# A nanobody against the helical face of a DUF559 protein

The surface covered by this nanobody was mostly helix. One helix near the target's N-terminus offered aromatic side chains flanked by polar and charged ones, and a second, from much later in the chain, lay alongside. The target was a bacterial DUF559 domain-containing protein. Every structure and binding effect described here was computed, and nothing was measured.

Target sequence: MSEPSSLERTFTFYWRALADGLPEPERECRFASPRRWRFDFAWPAQRVAVECDGGTYSGGRHTRGDGYRRDAEKLNAASALGWRVFRVTADMLRDDPHGVVDMVRAAVERREGDGRF

Starting nanobody: QVQLVESGGGLVQAGGSLRLSCAASGYTSGIENIGWFRQAPGKEREGVAAMPIASGKPLYADSVKGRFTISRDKGKNTVYLQMDSLKPEDTATYYCAALVRLGPDSNEEHWGQGTQVTVSS

In silico complex, binder last:
């Protein structure tokens, strides 16, 4: 829908560099119709998602009342629907892009049914 | 605009070594991430190695770990890929790619033309 943020493009760059044959994620994936919530990145077959958050430590919406609540409602709904959602900040990708990609890669490599059902 | 030019490819026997170079020119101060990718005939392009410029901490795909080394020359805007213990499976066109910052929440991906590496038995 909108242009990807620089954080989203940075995640994509490292995913392609390090994820070694794993599938490209679906972008802007709706997961709770009729709600309009979307994941920045999703692997629906594995029920894995990534949310890029550029404002966590600078007083962005995640540290302000209404925005914090709405984000929590979204993540709780995702969890109730069986999604494993990873939140990725600019600091995390700057400091340890390998660790971020490994964390998500491990979840995507896990087969459906590995303790899920 | 950023331009990336790969060089150093060629034909080498299995077990041999090659060193690829990626020379960056133009708006190089905006390069924040750089990496190497490869594509064999009939296969999908895959990542090989990457480096965040600020930390300089190299990252590798599992298939090349321990055999390939990414490094950079801080004074020359050049990134290298040292390829040791080469195997026929490493035969591919190798591409340099960079992620270049254009503004506070804007970046752009740039690719080189590629350089051919052929590893014969």
């Amino acid at each position: 829908m909108s242009e990807p943020s620089s954080l989203e493009r940075t995640f994509t760059f490292y995913w392609r560099a390090l994820a070694d044959g794993l599938p490209e994620p679906e972008r802007e994936c709706r997961f709770a119709s009729p709600r309009r919530w979307r994941f920045d990145f999703a692997w629906p077959a594995q029920r894995v998602a990534v949310e890029c958050d550029g404002g966590t430590y600078s007083g962005g919406r995640h540290t302000r009342g209404d925005g914090y609540r709405r984000d929590a409602e979204k993540l709780n709904a995702a969890s109730a629907l069986g999604w494993r959602v990873f939140r990725v900040t600019a600091d995390m990708l700057r400091d340890d892009p390998h660790g971020v990609v490994d964390m998500v890669r491990a979840a995507v490599e896990r087969r459906e049914g590995d303790g899920r059902f | 605009q950023v331009q990336l030019v790969e060089s150093g490819g060629g034909l080498v026997q299995a077990g041999g070594s090659l060193r690829l170079s990626c020379a960056a020119s133009g708006y190089t101060s905006g390069i924040e991430n750089i990496g190497w990718f490869r594509q064999a005939p009939g296969k999908e392009r895959e990542g090989v190695a990457a480096m965040p410029i600020a930390s300089g901490k190299p990252l590798y795909a599992d298939s090349v770990k321990g055999r390939f080394t990414i490094s950079r020359d801080k004074g020359k805007n050049t990134v290298y890929l040292q390829m040791d213990s080469l195997k026929p499976e490493d035969t591919a066109t190798y591409y340099c790619a960079a992620l270049v910052r254009l503004g506070p929440d804007s970046n752009e991906e740039h690719w080189g033309q590629g350089t051919q590496v052929t590893v014969s038995s």

Residues were numbered sequentially along each chain, without an antibody numbering scheme. Each round made one replacement in the incumbent, the best design up to that point.

## CDR2 and CDR3 against the helices

The first round put glutamine in place of Pro52, a CDR2 residue that rested against target Pro97. Carrying it, the binder was essentially unchanged in predicted binding, and the starting design remained the incumbent. The glutamine kept the Pro97 contact and hydrogen-bonded to target Tyr14 and the backbone of Arg94, while binder Ala50 lost its contact with Tyr14. The gains and the loss may have cancelled.

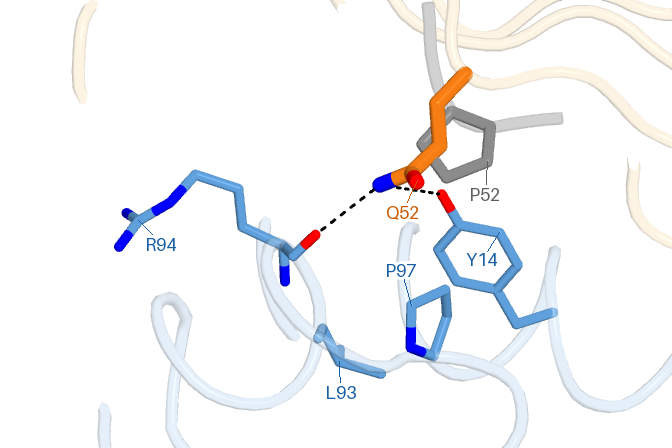
Glutamine in place of Pro52 near target Tyr14, Arg94 and Pro97, with the old side chain gray, the new one orange and target residues blue. These views use one predicted model apiece and draw its polar contacts as dashes; a bond that most other predictions lack is treated as absent in the text.

Round two put aspartate in place of Leu99, in CDR3, which lay against target Thr10 and Phe13. The predicted affinity was severely compromised. No reliable binding arrangement emerged. Burying a carboxylate against an aromatic ring means stripping away its water with little in return, a plausible cost here.

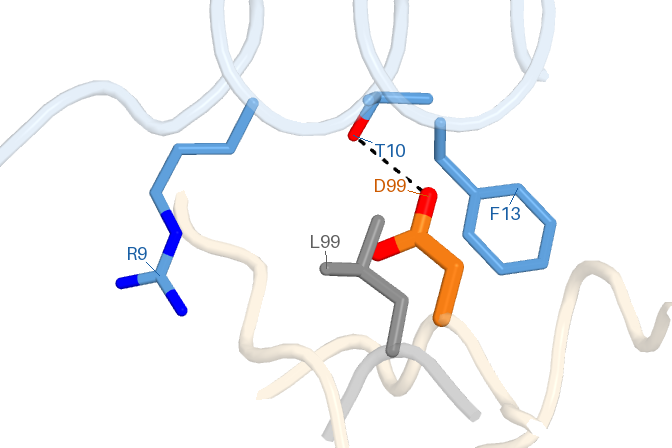
Aspartate in place of Leu99, with target Arg9, Thr10 and Phe13.

Next came tyrosine in place of Leu99, at the same contact with Thr10 and Phe13. This binder fell far short of the incumbent in modelled binding. It too could not be placed with confidence. Aromatic rings often pair well, but this one may have been too bulky for the space.

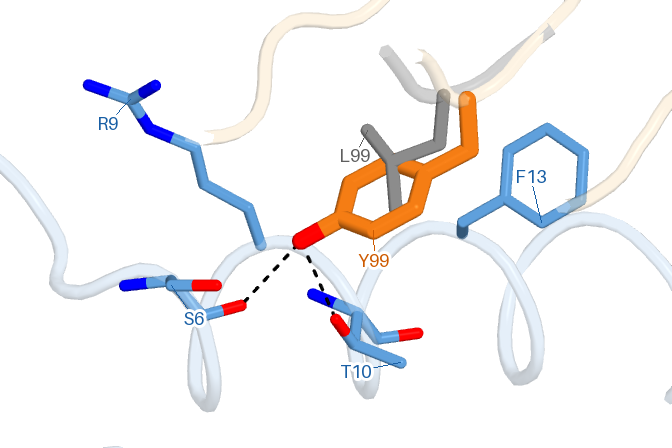
Tyrosine in place of Leu99, with target Ser6, Arg9, Thr10 and Phe13.

Round four put leucine in place of Lys57, a CDR2 residue that formed a salt bridge with target Asp96. With this replacement, the binder was improved in predicted binding and became the incumbent. Leu57 made no lasting contact with the target, so the contacts did not explain the gain. Exposed salt bridges often contribute little, and this one was apparently dispensable.

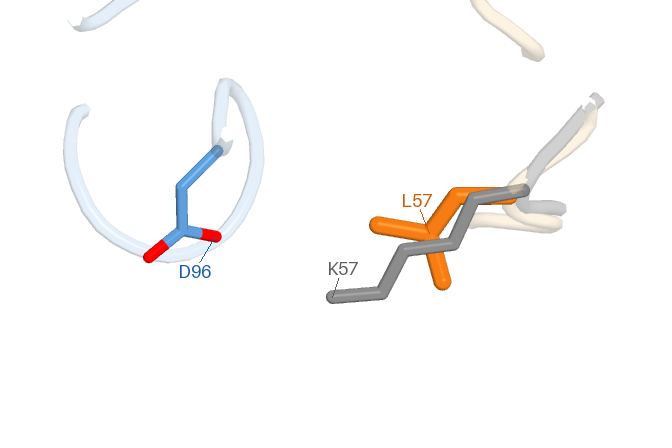
Leucine in place of Lys57, with target Asp96.

On the Leu57 background, round five put isoleucine in place of Pro52, which now touched both Tyr14 and Pro97 of the target. The computed affinity dropped sharply. The complex had no dependable model. Since glutamine had been tolerated earlier, proline itself seemed inessential, and isoleucine's branching close to the backbone may have been the difficulty.

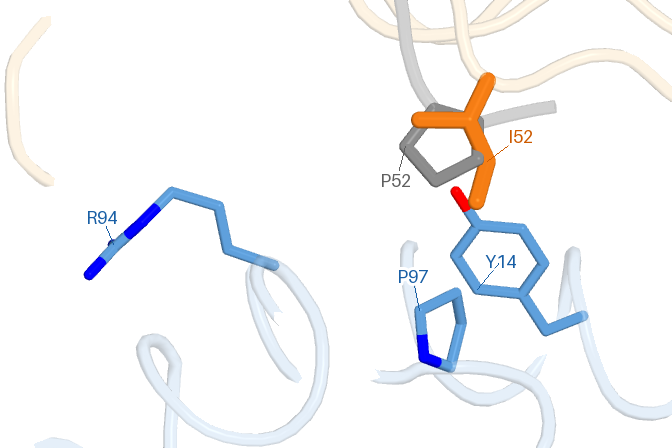
Isoleucine in place of Pro52, with target Tyr14, Arg94 and Pro97.

## CDR1 and CDR3 around Phe13 and Tyr14

Round six put arginine in place of Asn33, a CDR1 residue that sat against target Phe13 and Tyr14 and hydrogen-bonded to the latter. The variant was predicted to underperform the incumbent by a wide margin. Its position on the target was left uncertain. A long side chain probably could not fit where a compact one had met both rings.

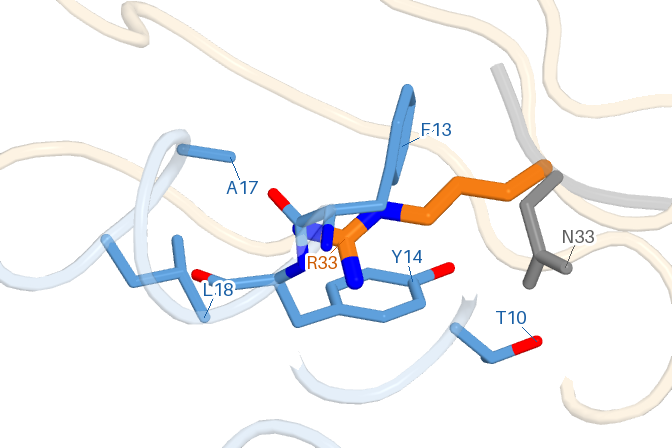
Arginine in place of Asn33, overlaid on the earlier pose, with target Thr10, Phe13 and Tyr14.

Round seven put phenylalanine in place of Leu99, the CDR3 contact with target Thr10 and Phe13. Carrying it, the binder was greatly impaired in predicted binding. No convincing complex was found. Phenylalanine lacks tyrosine's hydroxyl, so the ring itself looked like the obstacle, and hydrophobicity alone was not enough.

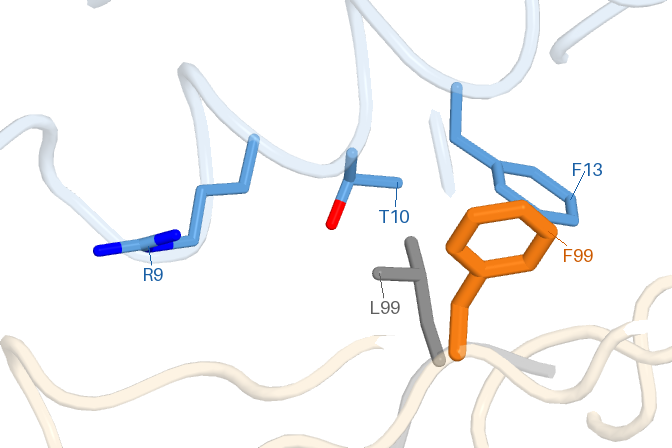
Phenylalanine in place of Leu99, overlaid on the earlier pose, with target Arg9, Thr10 and Phe13.

Round eight tried glutamine in place of Leu99, again facing Thr10 and Phe13. This gave an expected affinity far below the incumbent's. The glutamine touched Phe13 and hydrogen-bonded to target Thr10 and the backbone of Arg9, while binder Pro52 lost contact with target Pro97. The new bonds apparently could not make up for leucine's nonpolar fit.

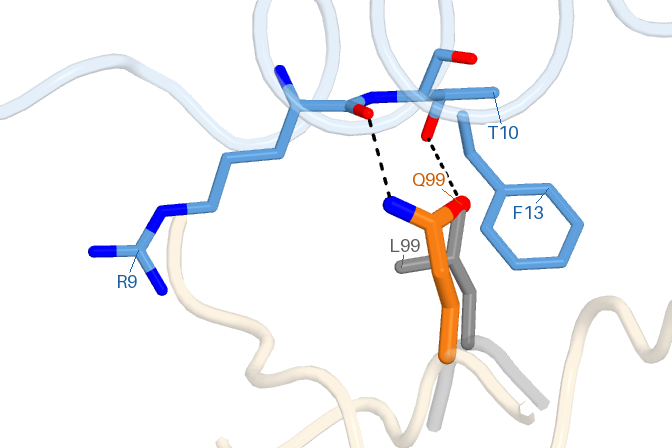
Glutamine in place of Leu99, with target Arg9, Thr10 and Phe13.

Round nine brought back tyrosine in place of Leu99, beside the same two target residues but now with Leu57 present. The binder trailed the incumbent badly in modelled binding. Once more its placement was unreliable. Taken together, the replacements here suggested a site that needed both leucine's shape and its nonpolar character.

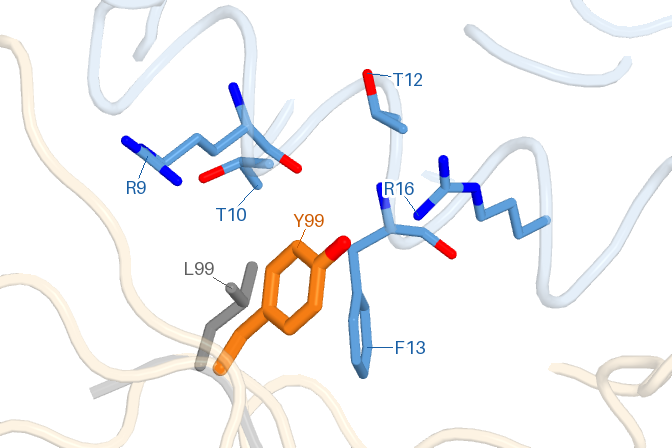
Tyrosine in place of Leu99, overlaid on the earlier pose, with target Thr10, Phe13 and Arg16.

Round ten put asparagine in place of Ile34, a CDR1 residue that only grazed target Phe13. With it, the binder was heavily impaired in predicted binding. No trustworthy complex resulted, and so slight a contact hardly explained the loss. This position usually points into a nanobody's core, where a polar side chain could have unsettled the support for CDR1.

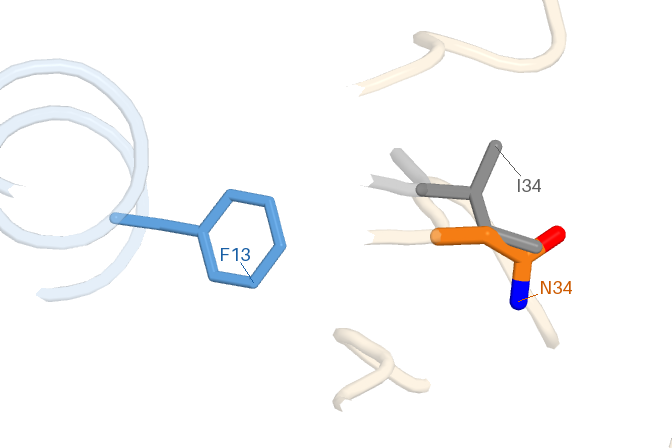
Asparagine in place of Ile34, with target Phe13.

Round eleven put aspartate in place of Gly35, at the end of CDR1 and in marginal contact with target Phe13. The computed affinity was greatly reduced. The aspartate hydrogen-bonded to target Tyr14, but the nanobody sat differently on the target. Glycine has no side chain, and adding one may have crowded the original arrangement.

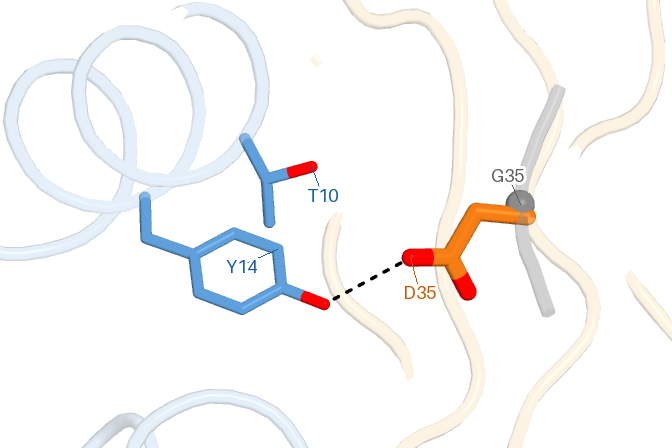
Aspartate in place of Gly35, with the old binder overlaid on the new pose, beside target Thr10 and Tyr14.

## The start of the helix and the loops' flanks

Round twelve put glutamine in place of Asn107. This CDR3 residue lay against target Ser6 and Arg9 and hydrogen-bonded to Thr10 and the Ser6 backbone. The variant underperformed the incumbent in predicted binding. Glutamine kept the Thr10 bond and still touched Ser6, but lost the backbone bond and the Arg9 contact. Elsewhere, binder Met51 gained a backbone hydrogen bond to target Tyr14. The extra methylene probably carried the amide past its best position.

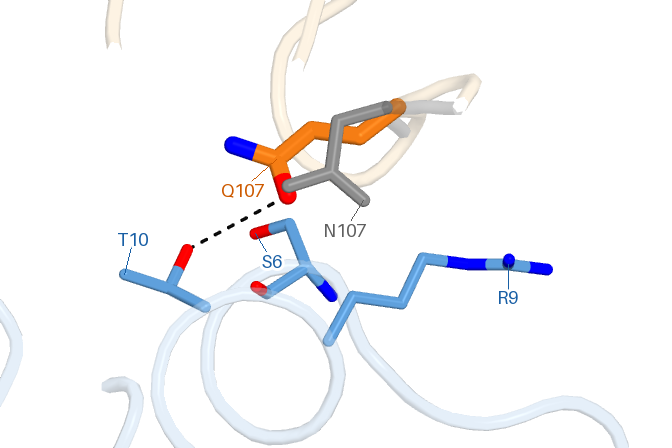
Glutamine in place of Asn107, with target Ser6, Arg9 and Thr10.

Round thirteen put aspartate in place of Glu32, a CDR1 residue with no persistent target contact. Carrying it, the binder was impaired in modelled binding. The aspartate also stayed clear of the target, so the contacts offered no explanation, though the loop's shape may have been affected.

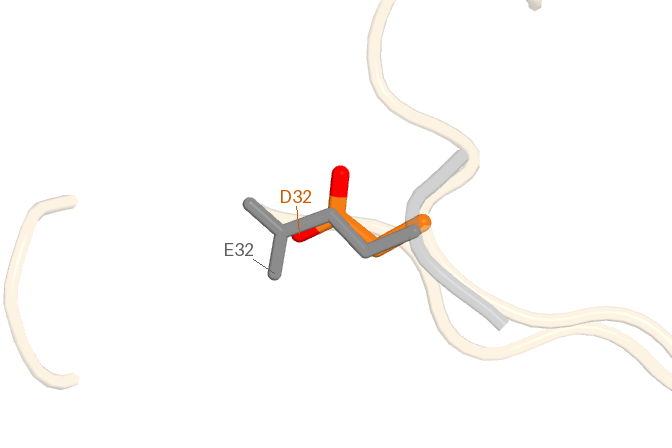
Aspartate in place of Glu32, with no target residue near enough to draw.

Round fourteen put isoleucine in place of Ala98, a CDR3 residue that just brushed target Phe13. The expected affinity was compromised. Isoleucine reached Phe13 no better than alanine had. Its bulk may instead have disturbed the base of the loop, next to Leu99.

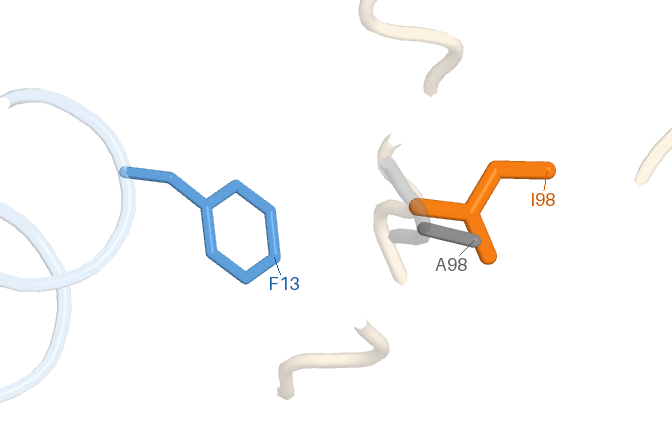
Isoleucine in place of Ala98, with target Phe13.

## CDR1 against the aromatic pair

Round fifteen put isoleucine in place of Asn33, which touched target Phe13 and Tyr14 and hydrogen-bonded to Tyr14. This binder was predicted to outperform the incumbent and took its place, keeping Leu57. Isoleucine gave up the hydrogen bond but stayed against both rings, and binder Ala97 and Glu109 gained contacts with Phe13. Binder Ala50, Pro52 and Leu59 lost contacts with target Tyr14, Pro97 and His98, respectively. A compact nonpolar side chain probably suited the rings better and drew the interface toward Phe13.

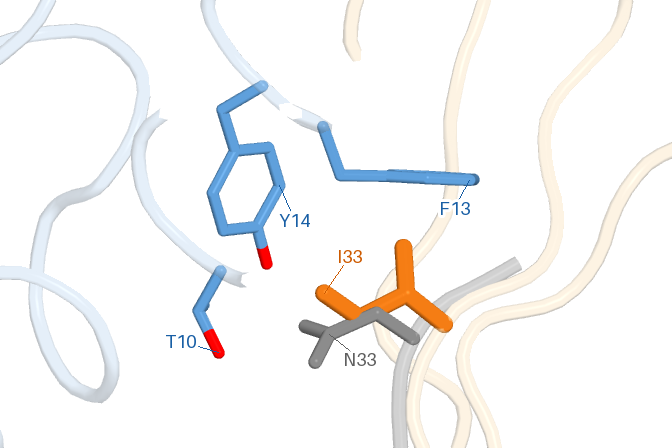
Isoleucine in place of Asn33, with target Thr10, Phe13 and Tyr14.

With Ile33 carried forward, round sixteen revisited aspartate in place of Gly35, still at the fringe of target Phe13. The binder was severely impaired in computed binding. As before, the aspartate hydrogen-bonded to target Tyr14 from an altered pose, so the new neighbour had apparently made no room for it.

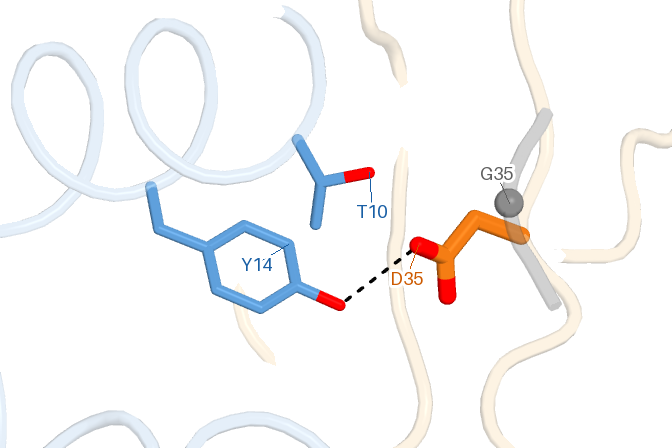
Aspartate in place of Gly35 in the Ile33 design, with the old binder overlaid on the new pose, beside target Thr10 and Tyr14.

Round seventeen put methionine in place of Ile33, the CDR1 contact with target Phe13 and Tyr14. The predicted affinity fell steeply. The binder found no well-defined seat. Methionine is nonpolar but, like arginine, long and flexible, which suggested that this site required a compact shape.

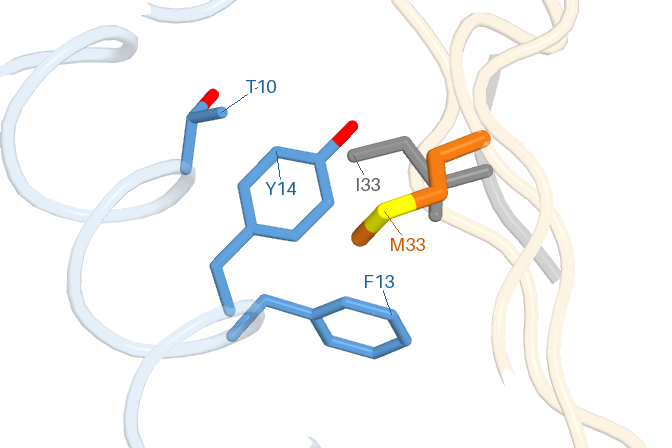
Methionine in place of Ile33, with target Thr10, Phe13 and Tyr14.

Round eighteen put glutamate in place of Gly35, with its faint contact to target Phe13. The variant lagged far behind the incumbent in modelled binding. No credible pose was obtained. A longer reach did not rescue the acidic group, consistent with a lack of space.

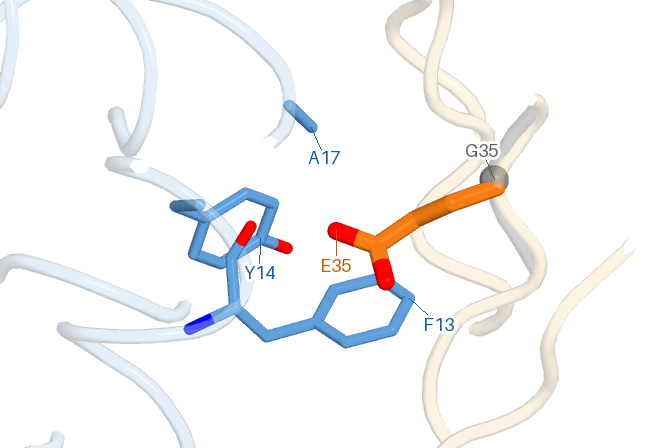
Glutamate in place of Gly35, overlaid on the earlier pose, with target Phe13, Tyr14 and Ala17.

Round nineteen put serine in place of Gly35, at that same edge of Phe13. Carrying it, the binder was greatly impaired in predicted binding. Its placement was again uncertain. Because serine is small and neutral, charge alone could not account for the losses here. The site may have had no room for a side chain, or may have needed glycine's backbone freedom.

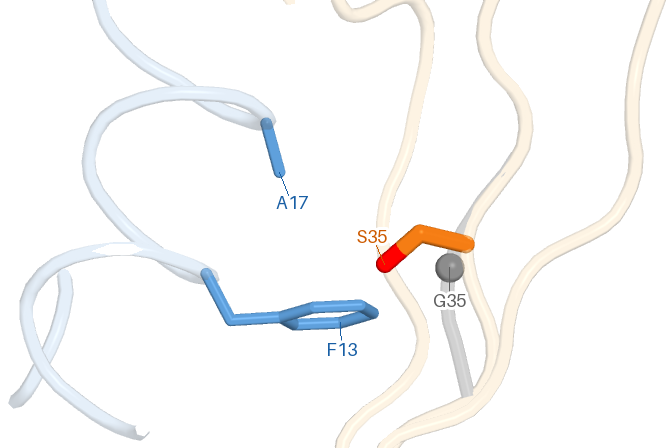
Serine in place of Gly35, with target Phe13 and Ala17.

## The interface as a whole

The best design overall carried isoleucine in place of Asn33 and leucine in place of Lys57. It was predicted to bind far better than the starting nanobody, although its modelled interface was only moderately confident.

Final nanobody: QVQLVESGGGLVQAGGSLRLSCAASGYTSGIEIIGWFRQAPGKEREGVAAMPIASGLPLYADSVKGRFTISRDKGKNTVYLQMDSLKPEDTATYYCAALVRLGPDSNEEHWGQGTQVTVSS

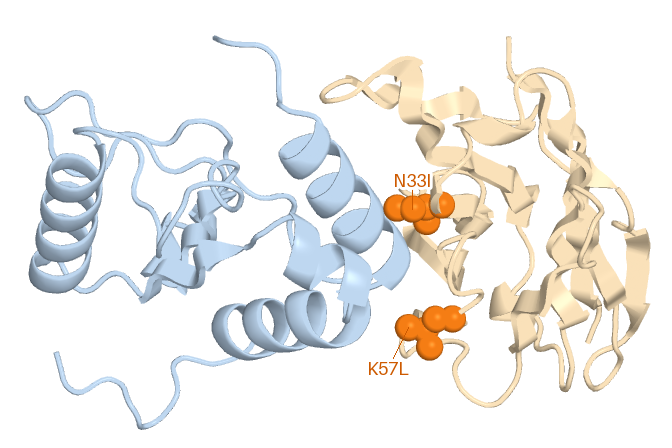
The final complex, with the target pale blue, the binder pale orange and the side chains that differ from the start as orange spheres.

The predictions favored a close, largely nonpolar fit around target Phe13 and Tyr14. In the binder, that meant compact isoleucine at 33, leucine at 99 and glycine at 35. Binder Phe37 and Ala97 also met Phe13, while Leu59 covered target Tyr14, Leu18 and Pro97. Leucine was preferred to lysine at binder position 57, for reasons the contacts left open.

Polar contacts lined the edges. The predictions favored asparagine's short amide at binder position 107, against target Ser6, Arg9 and Thr10. The final model also held salt bridges from binder Glu109 to target Arg16 and from binder Asp62 to target Arg105, along with a backbone hydrogen bond between binder Gly47 and Arg16, though no round tested these positions.

In the binder, the predictions argued against long side chains at 33, aromatic or polar ones at 99, isoleucine at 52 and every replacement tried at 35. They also favored keeping Glu32, Ile34 and Ala98, despite their scant or absent contact with the target. On this surface, a snug fit appeared to matter more than an extra hydrogen bond.